Side chains at the interface between a minibinder and a Bacillales transglutaminase-like protein

Let us begin with the surface that the binder covered. The target, a transglutaminase-like superfamily protein from Bacillales, offered a patch of strands rich in valine and isoleucine, bordered by glutamate-bearing loops and a helix carrying arginine, lysine and methionine. Against it lay a helical minibinder of 65 residues. Every structure here was computed, and every statement about binding was inferred from those models rather than measured.

The target sequence: MNAPKQILEVWHKFDAFPMETLTKAWYYDQSSDRQRSVALMKEHRERYGTSGNCFDLAIWLIDEFKQAGIEAYAIGEGFGTEEAHAAVCALDEQGRRYFCDLGDQWIEPILMDFMPDEYRGEALSGFITGGRIKLNNQGSNHLSFTWVRPNGKTSSQVFDLTPVVLQDLIAAGEHSQSLLRNALVEMRVPMENAVHWEYDGGRSFISSNQELITESPLHHIEDWAQRIYKMTGIQPDVSVAALKKYRQIATAKP

The starting binder: MKTLLEVLEELKKEFKVIKKKHGNDEDIIAEARAAFRKKFKKHPGYTSEESEIYIKSFIHYYLHQ

A model of the two together, with the target as the first chain:
């Protein structure tokens, strides 16, 4: 079920990358309504420690796969809506597909084209934080995931695996750049599936395979910026500007 | 000030030394827990509850590598 070394070498370049919506708020007035290029994303990360949302991360990951000679393409659902999600499919040398999802902070890619002797429906550890994953293959274009949490709670989703051309992914990213809704930061801690940290609109929590801690809220944007820096490396000035932007939009509501 | 990732890299280096000193998991776990608690005390902004999660998860993952 684990990806081959060549796919993992590219994937692990992103081990320190959160999924976050701070960058799009910070960059909003500078964006000219355009999706950031990979070159610009790299410049921002070097200078400011920024990452991106699921579209930024999918675009960047596809570019890194391409540079490594690995065939990869976008998959996703709900493009043009607020529930839009993007991930990446990468191919091994045999043409088998691996699900690569930085947006939801997966720990490792997972084989989609498994045979019965490779996987028999058991719940798998090591792919997501705070639980296990079951796969139900329902043909070539749909894959069902069941999340199994430590408390026994389950949830399921069917993903449409139809390839999304890069131009459509970029257009979805441009639409997402214009939408400032929630300040969100999700960070898998690089203990390989051990811990996940999340910030969501003035709340935060730490989860592991065995524990969930809801953290006491901080009272000032500057305190959140320091906490986010400790967890992600995003420069505090970026986080302050982003959180002020989200506050401005929330208070400007008619 | 150090990020969590920078602290974890320090733990990895120290854990390699601790693993080489002991022939059994119980002694490795005991020394690692003590050493890692000291490490987190040097880095302000981590609560004891928070640091215990990181220490437990770190040892659980790396003990058998």
């Amino acid at each position: 079920m684990n990806a081959p070394k060549q796919i993992l070498e590219v994937w692990h370049k992103f081990d320190a990358f959160p999924m976050e919506t701070l960058t799009k708020a910070w960059y909003y007035d500078q964006s000219s309504d355009r999706q950031r290029s990979v070159a610009l994303m790299k410049e921002h990360r070097e200078r400011y420690g920024t990452s991106g949302n699921c579209f930024d991360l999918a675009i960047w990951l596809i570019d890194e796969f391409k540079q490594a000679g690995i065939e990869a393409y976008a998959i996703g659902e709900g493009f043009g809506t607020e529930e839009a999600h993007a991930a990446v499919c990468a191919l091994d040398e045999q043409g088998r597909r691996y699900f690569c999802d930085l947006g939801d902070q997966w720990i490792e890619p997972i084989l989609m084209d498994f045979m019965p002797d490779e996987y028999r429906g058991e719940a798998l550890s090591g792919f997501i934080t705070g639980g296990r994953i079951k796969l139900n293959n329902q043909g070539s274009n749909h894959l069902s995931f069941t999340w199994v949490r430590p408390n026994g709670k389950t949830s399921s989703q069917v993903f449409d695996l139809t390839p999304v051309v890069l131009q459509d992914l970029i257009a979805a990213g441009e639409h997402s750049q214009s939408l400032l809704r929630n300040a969100l930061v999700e960070m898998r801690v690089p203990m390989e599936n051990a811990v996940h940290w999340e910030y969501d609109g003035g709340r935060s929590f730490i989860s592991s395979n065995q524990e969930l801690i809801t953290e006491s809220p901080l009272h000032h944007i500057e305190d959140w910026a320091q906490r986010i820096y400790k967890m992600t490396g995003i420069q505090p000035d970026v986080s302050v500007a982003a959180l002020k932007k989200y506050r401005q939009i929330a208070t400007a509501k008619p | 000030m150090k990020t969590l990732l920078e602290v974890l890299e320090e733990l990895k280096k120290e854990f390699k030394v601790i693993k080489k000193k002991h022939g059994n998991d119980e002694d490795i776990i005991a020394e690692a827990r003590a050493a890692f608690r000291k490490k987190f005390k040097k880095h302000p902004g981590y609560t004891s509850e928070e640091s215990e999660i990181y220490i437990k998860s770190f040892i659980h993952y790396y003990l058998h590598q």

At the outset, the binder's third helix lay across the target's strands and neighboring loops, while its N-terminal residues met the target's helix around K230. Each step tested a mutation against the incumbent, the best design up to that point.

1. It would seem that S48P left predicted affinity for the target about where it was. Neither serine nor proline made a steady target contact from this position early in the binder's third helix. Proline is often tolerated near the start of a helix, which may explain the indifference. The incumbent stayed.

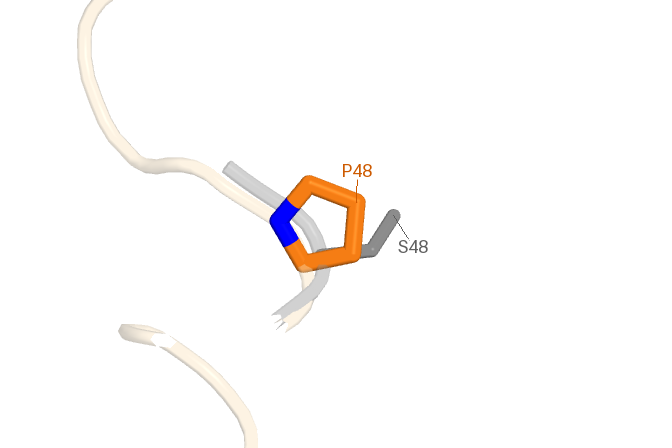
S48P, with the old side chain in gray and the new one in orange; target residues, blue in the close-ups, were too distant to be drawn here. Throughout, dashed lines are the polar contacts of just the one model drawn; the description keeps to bonds found in a majority of the models.

2. In the presence of E50L, modelled binding appeared greatly diminished. The binder's E50, in the third helix, had rested against target I206 and formed a salt bridge with R227, despite the nearby negative charge of E215. The leucine variant could not be placed reliably. Losing a polar group at this charged edge was a plausible cause, and the glutamate was retained.

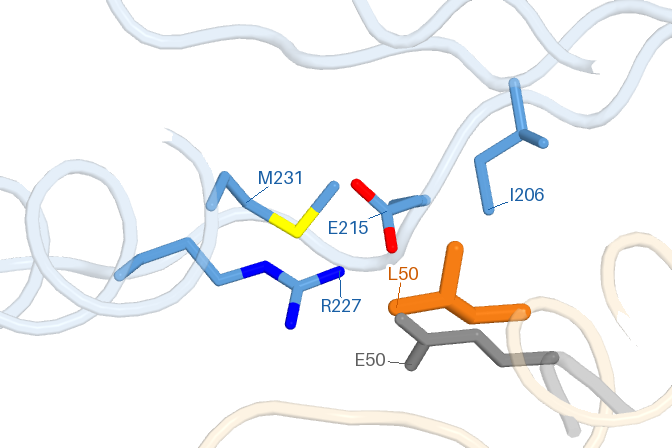
E50L, with target I206, E215, R227 and M231.

3. As for E49D, predicted binding stayed put. The glutamate, also in the third helix, had leaned on target I213, which the shorter aspartate only grazed. That contact seemed to contribute little, and the mutation was not adopted.

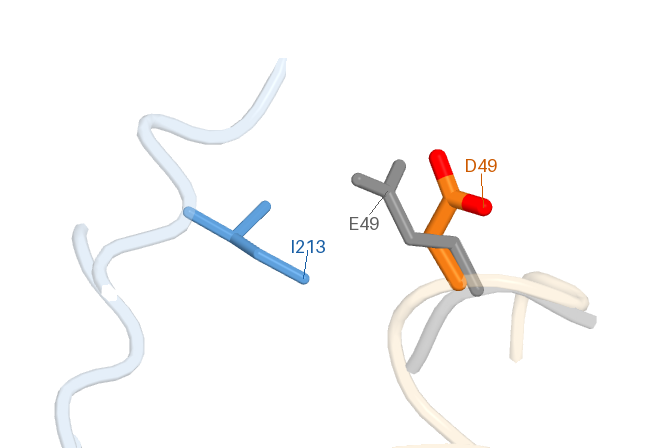
E49D beside target I213.

4. With L8V, the computed affinity of the binder for the target fell. L8, in the binder's first helix, had packed against target M191, and the valine variant gave no dependable pose. Valine has less reach and is less comfortable in a helix, and either could have mattered. Leucine stayed.

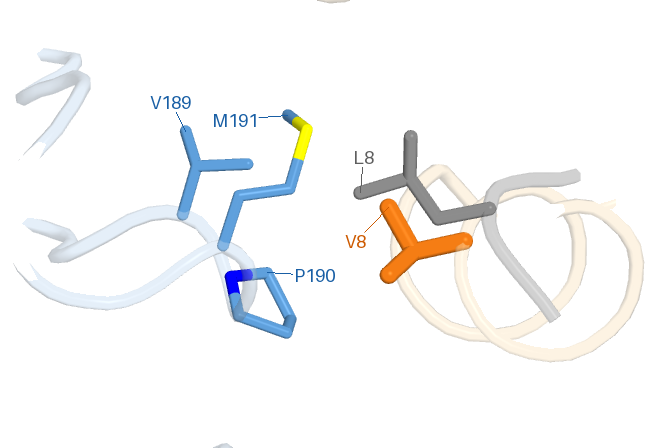
L8V, with target V189, P190 and M191.

5. Y54D was flagged for a possible large loss of predicted affinity. The tyrosine had extended from the third helix onto V195 in a target strand, whereas the aspartate variant had no trustworthy placement. Trading a broad ring for a small charge probably suited this nonpolar surface poorly, and the incumbent held.

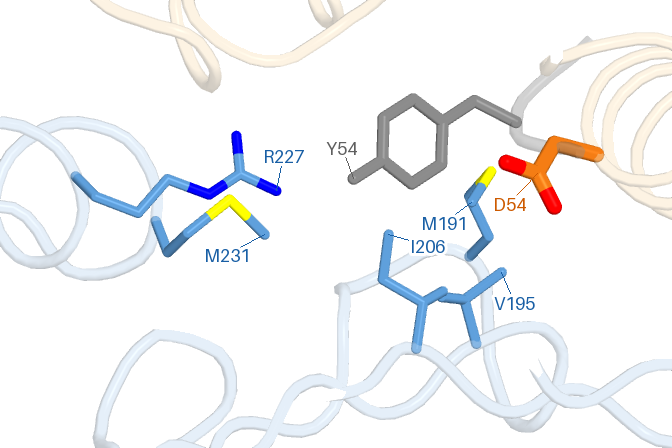
Y54D laid onto the earlier design's pose, with target residues including M191, V195 and I206.

6. It would seem that I53R left predicted affinity lower. The binder's I53, in the third helix, had nestled against target I206 and I213. With arginine, the models did not settle on a convincing arrangement. Those target isoleucines presumably preferred a hydrocarbon partner to a long, charged one, and I53 remained.

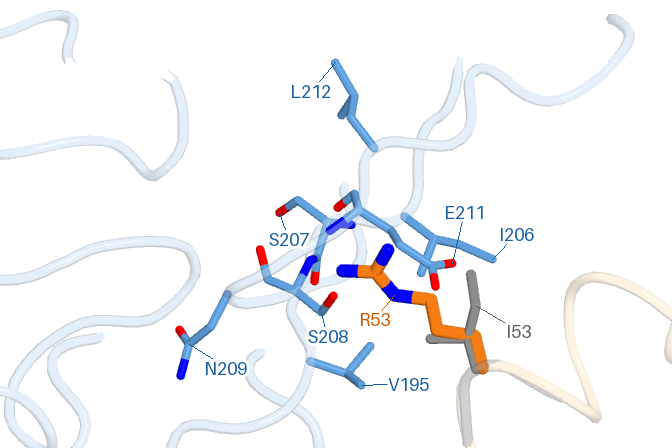
I53R laid onto the earlier design's pose, with target residues including V195, I206 and E211.

7. In the presence of L8K, computed binding appeared sharply diminished. Lysine replaced the first-helix leucine that had met target M191, and the resulting pose was too uncertain to interpret. Taken with the milder loss from valine, this suggested that the position needed both reach and nonpolar character. The mutation was dropped.

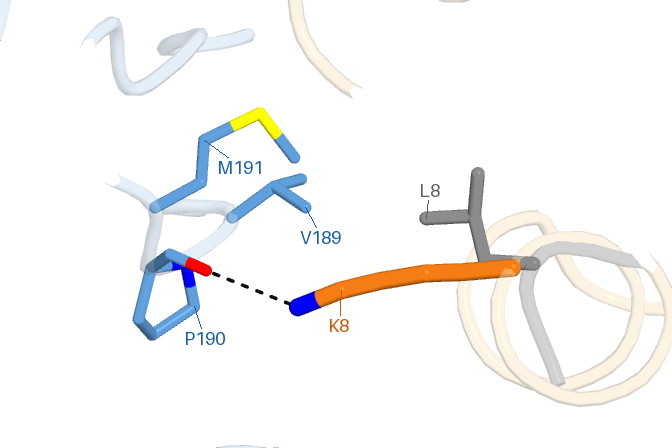
L8K, with target V189, P190 and M191.

8. Turning to S57M, predicted binding went down. The small serine in the third helix had sat against target M191, and no reliable pose emerged with methionine. There may have been too little room for a longer side chain, even a hydrophobic one facing a hydrophobic neighbor. Serine was kept.

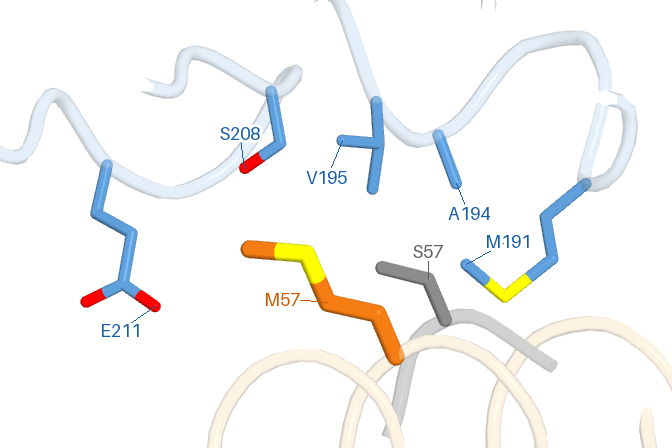
S57M, with target residues including M191, V195 and E211.

9. With P44L, the modelled affinity of the binder rose. At this second-helix position, the backbone hydrogen bond moved from target K230 to R227. The binder's Y46, in the following loop, gained packing against target I206 and M231 and a hydrogen bond to E215. Meanwhile, binder E49 lost touch with target I213, and binder E50 lost its salt bridge to R227. Removing the rigid proline may have let this segment settle more favorably. The variant became the incumbent.

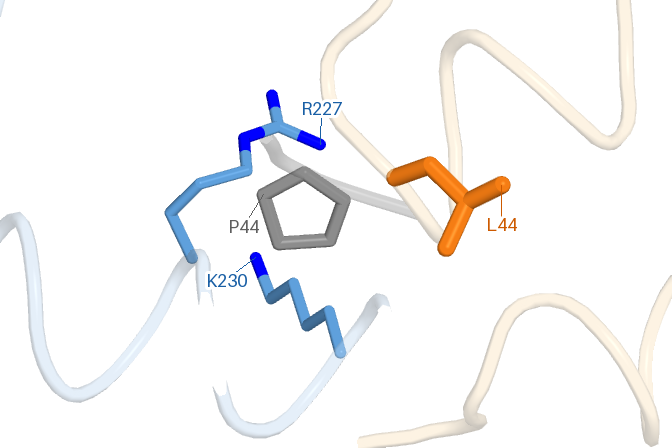
P44L, with the old binder laid onto the new pose beside target R227 and K230.

10. E50D drew a flag for a possible loss of predicted affinity. Glutamate had still rested on target I206, whereas aspartate lay against E215 and S216 and hydrogen-bonded to the latter. Binder L8 gained contact with target M191, but binder T3 and Y46 lost their packing on Y229 and I206, respectively. Since leucine had also failed here, the position seemed to favor glutamate's combination of length and polarity. E50 stayed.

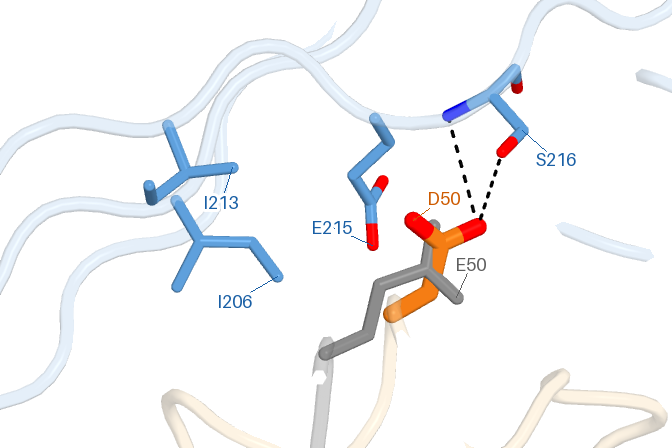
E50D, with target I206, I213, E215 and S216.

11. It would seem that I53A left computed affinity lower. In the incumbent, I53 had touched target I206, S207, S208, E211 and I213, while alanine merely brushed V195, I206 and E211. A new contact between binder L44 and target K230 did not compensate. Being nonpolar was apparently insufficient without the bulk to fill the site, and alanine was rejected.

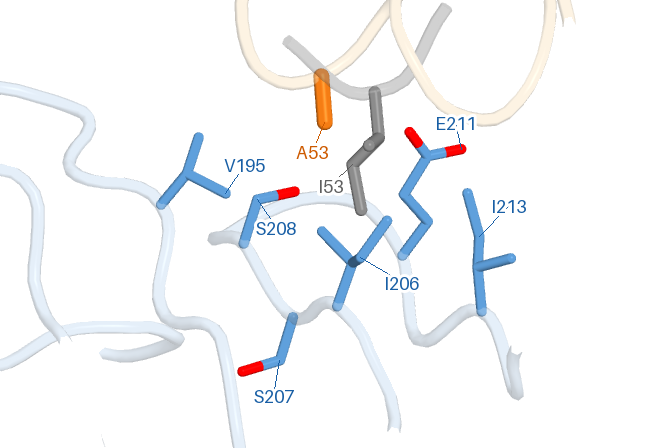
I53A, with target residues including V195, I206, E211 and I213.

12. In the presence of L5N, predicted binding appeared enhanced. The first-helix leucine had packed against target A16 and M187, which asparagine touched only lightly. Elsewhere, binder T3 and L44 gained contact with target K230 and binder E49 returned to I213, while binder F58 eased away from M191. A smaller, polar residue may have allowed better seating overall, although the local contacts did not explain the gain. L5N was carried forward with P44L.

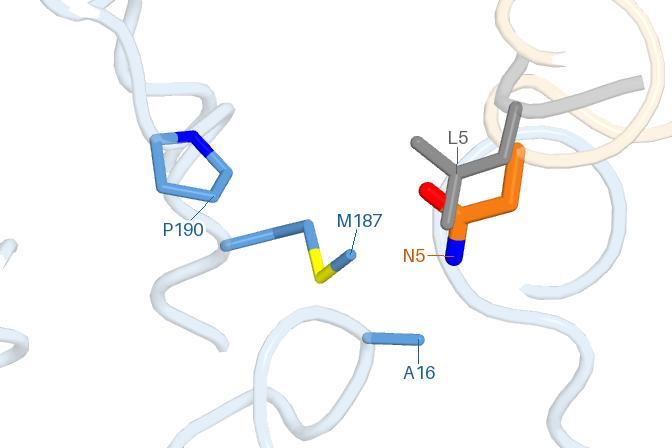
L5N, with target A16, M187 and P190.

13. For Y54V, modelled binding went down steeply. Tyrosine had spanned target V189, V195 and I206, and valine reached only I206. The binder also lost the L44 backbone bond to target R227, along with the packing of E50 on I206 and S57 on M191. With both aspartate and valine faring badly, the ring's breadth looked important. Tyrosine remained.

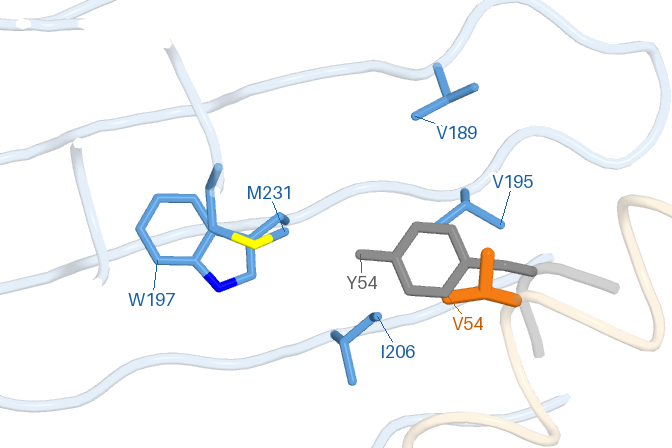
Y54V, with target residues including V189, V195 and I206.

14. With F58L, expected affinity fell a long way. This third-helix phenylalanine had scarcely reached target M191, yet with leucine the pose shifted and the new side chain met target S140. Binder T3 and I53 lost contact with target K230 and V195, respectively, and binder Y46 lost its hydrogen bond to E215. The ring may have supported the binder's own shape or orientation, so sparse target contact was a poor guide to its importance. F58 was retained.

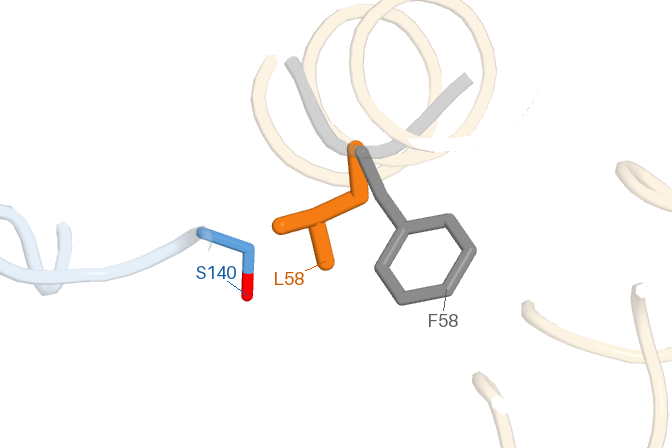
F58L, with the old binder laid onto the new pose beside target S140.

15. Y46L was flagged for a possible gain in predicted affinity. The loop tyrosine had packed against target I206, R227 and M231 and hydrogen-bonded to E215 and R227. Leucine gave up those bonds and only skimmed that surface. Binder L4 gained contact with target V189 and binder E50 with E215, while binder T3 left K230. The contacts offered no clear explanation, though a smaller residue may have let neighboring parts fit better. Y46L joined the incumbent.

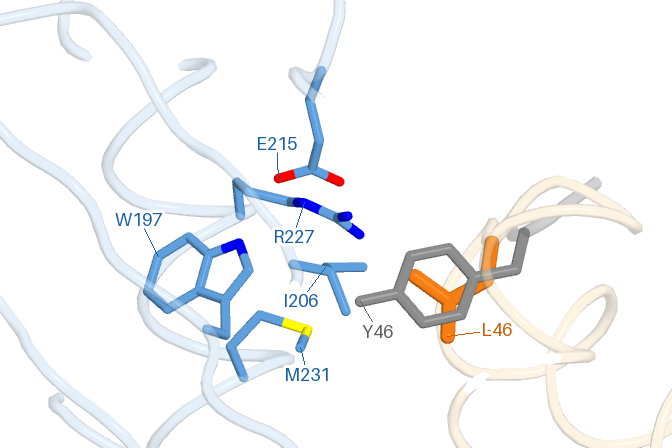
Y46L, with target W197, I206, E215, R227 and M231.

16. It would seem that I53K left modelled affinity far lower. Lysine kept contact with target I206, E211 and I213 and formed a salt bridge to E211, but it lost V195. The binder's K56 also lost its own bridge to E211, and its L4 came away from target V189. The new ion pair thus appeared to displace an existing one while sacrificing nonpolar packing. As with arginine and alanine, isoleucine prevailed.

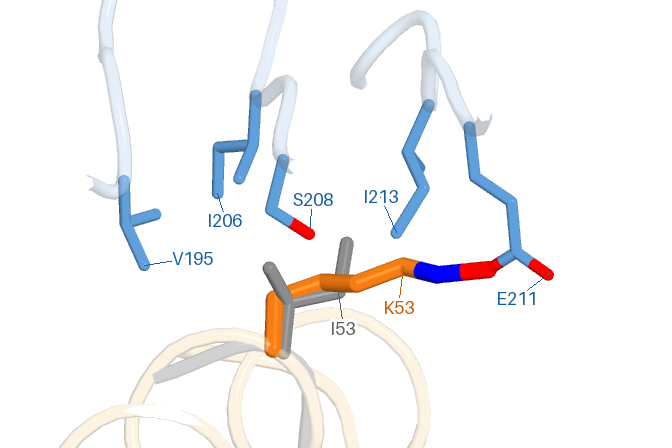
I53K, with target V195, I206, S208, E211 and I213.

17. In the presence of M1I, computed binding appeared essentially unaffected. The methionine at the binder's N-terminus had lain against target Y229 and K230, and isoleucine kept only Y229. The lost contact seemed dispensable, but with no advantage to the change, the incumbent stood.

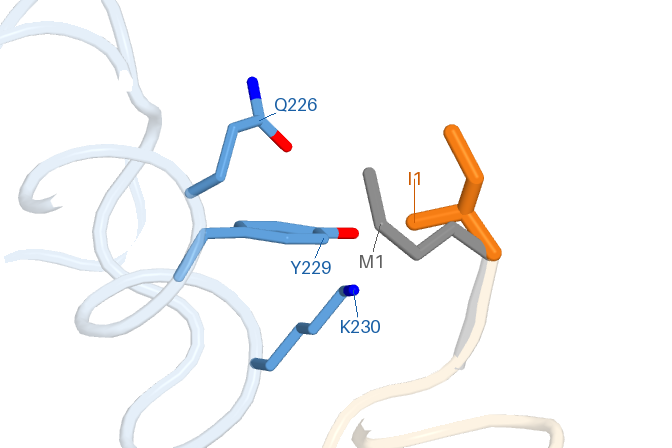
M1I, with target Q226, Y229 and K230.

18. As for L8F, predicted binding stayed about level. Leucine now rested on target V189, and phenylalanine reached both V189 and M191. Set beside the valine and lysine results, this suggested that a sizable hydrophobic residue sufficed, with little to gain from extra coverage. Leucine was kept.

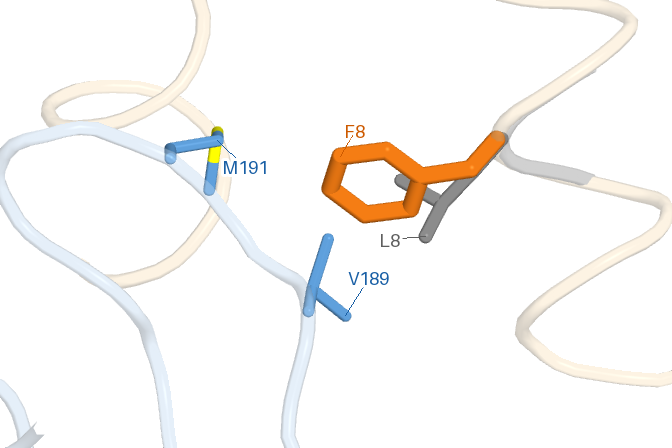
L8F, with target V189 and M191.

The best design overall was therefore L5N/P44L/Y46L, the incumbent since step 15. It was predicted to bind far better than the starting design, and its interface was modelled with confidence.

Its sequence: MKTLNEVLEELKKEFKVIKKKHGNDEDIIAEARAAFRKKFKKHLGLTSEESEIYIKSFIHYYLHQ

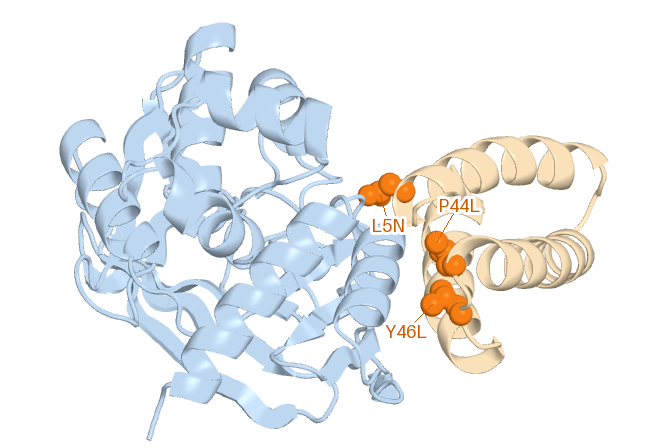
The whole final complex, with the target in pale blue, the binder in pale orange and the L5N/P44L/Y46L side chains as orange spheres.

So what did this target want from a binder? The predictions favored a nonpolar center, with binder I53 and the broad ring of Y54 covering target V189, V195, I206 and I213. Around it, they favored glutamate at binder position 50, a small residue at 57, phenylalanine at 58, and leucine or phenylalanine at 8. The best model also retained the salt bridge from binder K56 to target E211 and the backbone bond from binder L4 to target K230, although neither position was varied.

Toward the edges, the predictions preferred asparagine at binder position 5 and leucine at 44 and 46, and were indifferent to the substitutions tried at 1, 48 and 49. They argued against putting a charge or a smaller side chain at 8, 53 or 54, shortening or neutralizing E50, adding bulk at 57, and removing the ring at 58 merely because it made little contact with the target.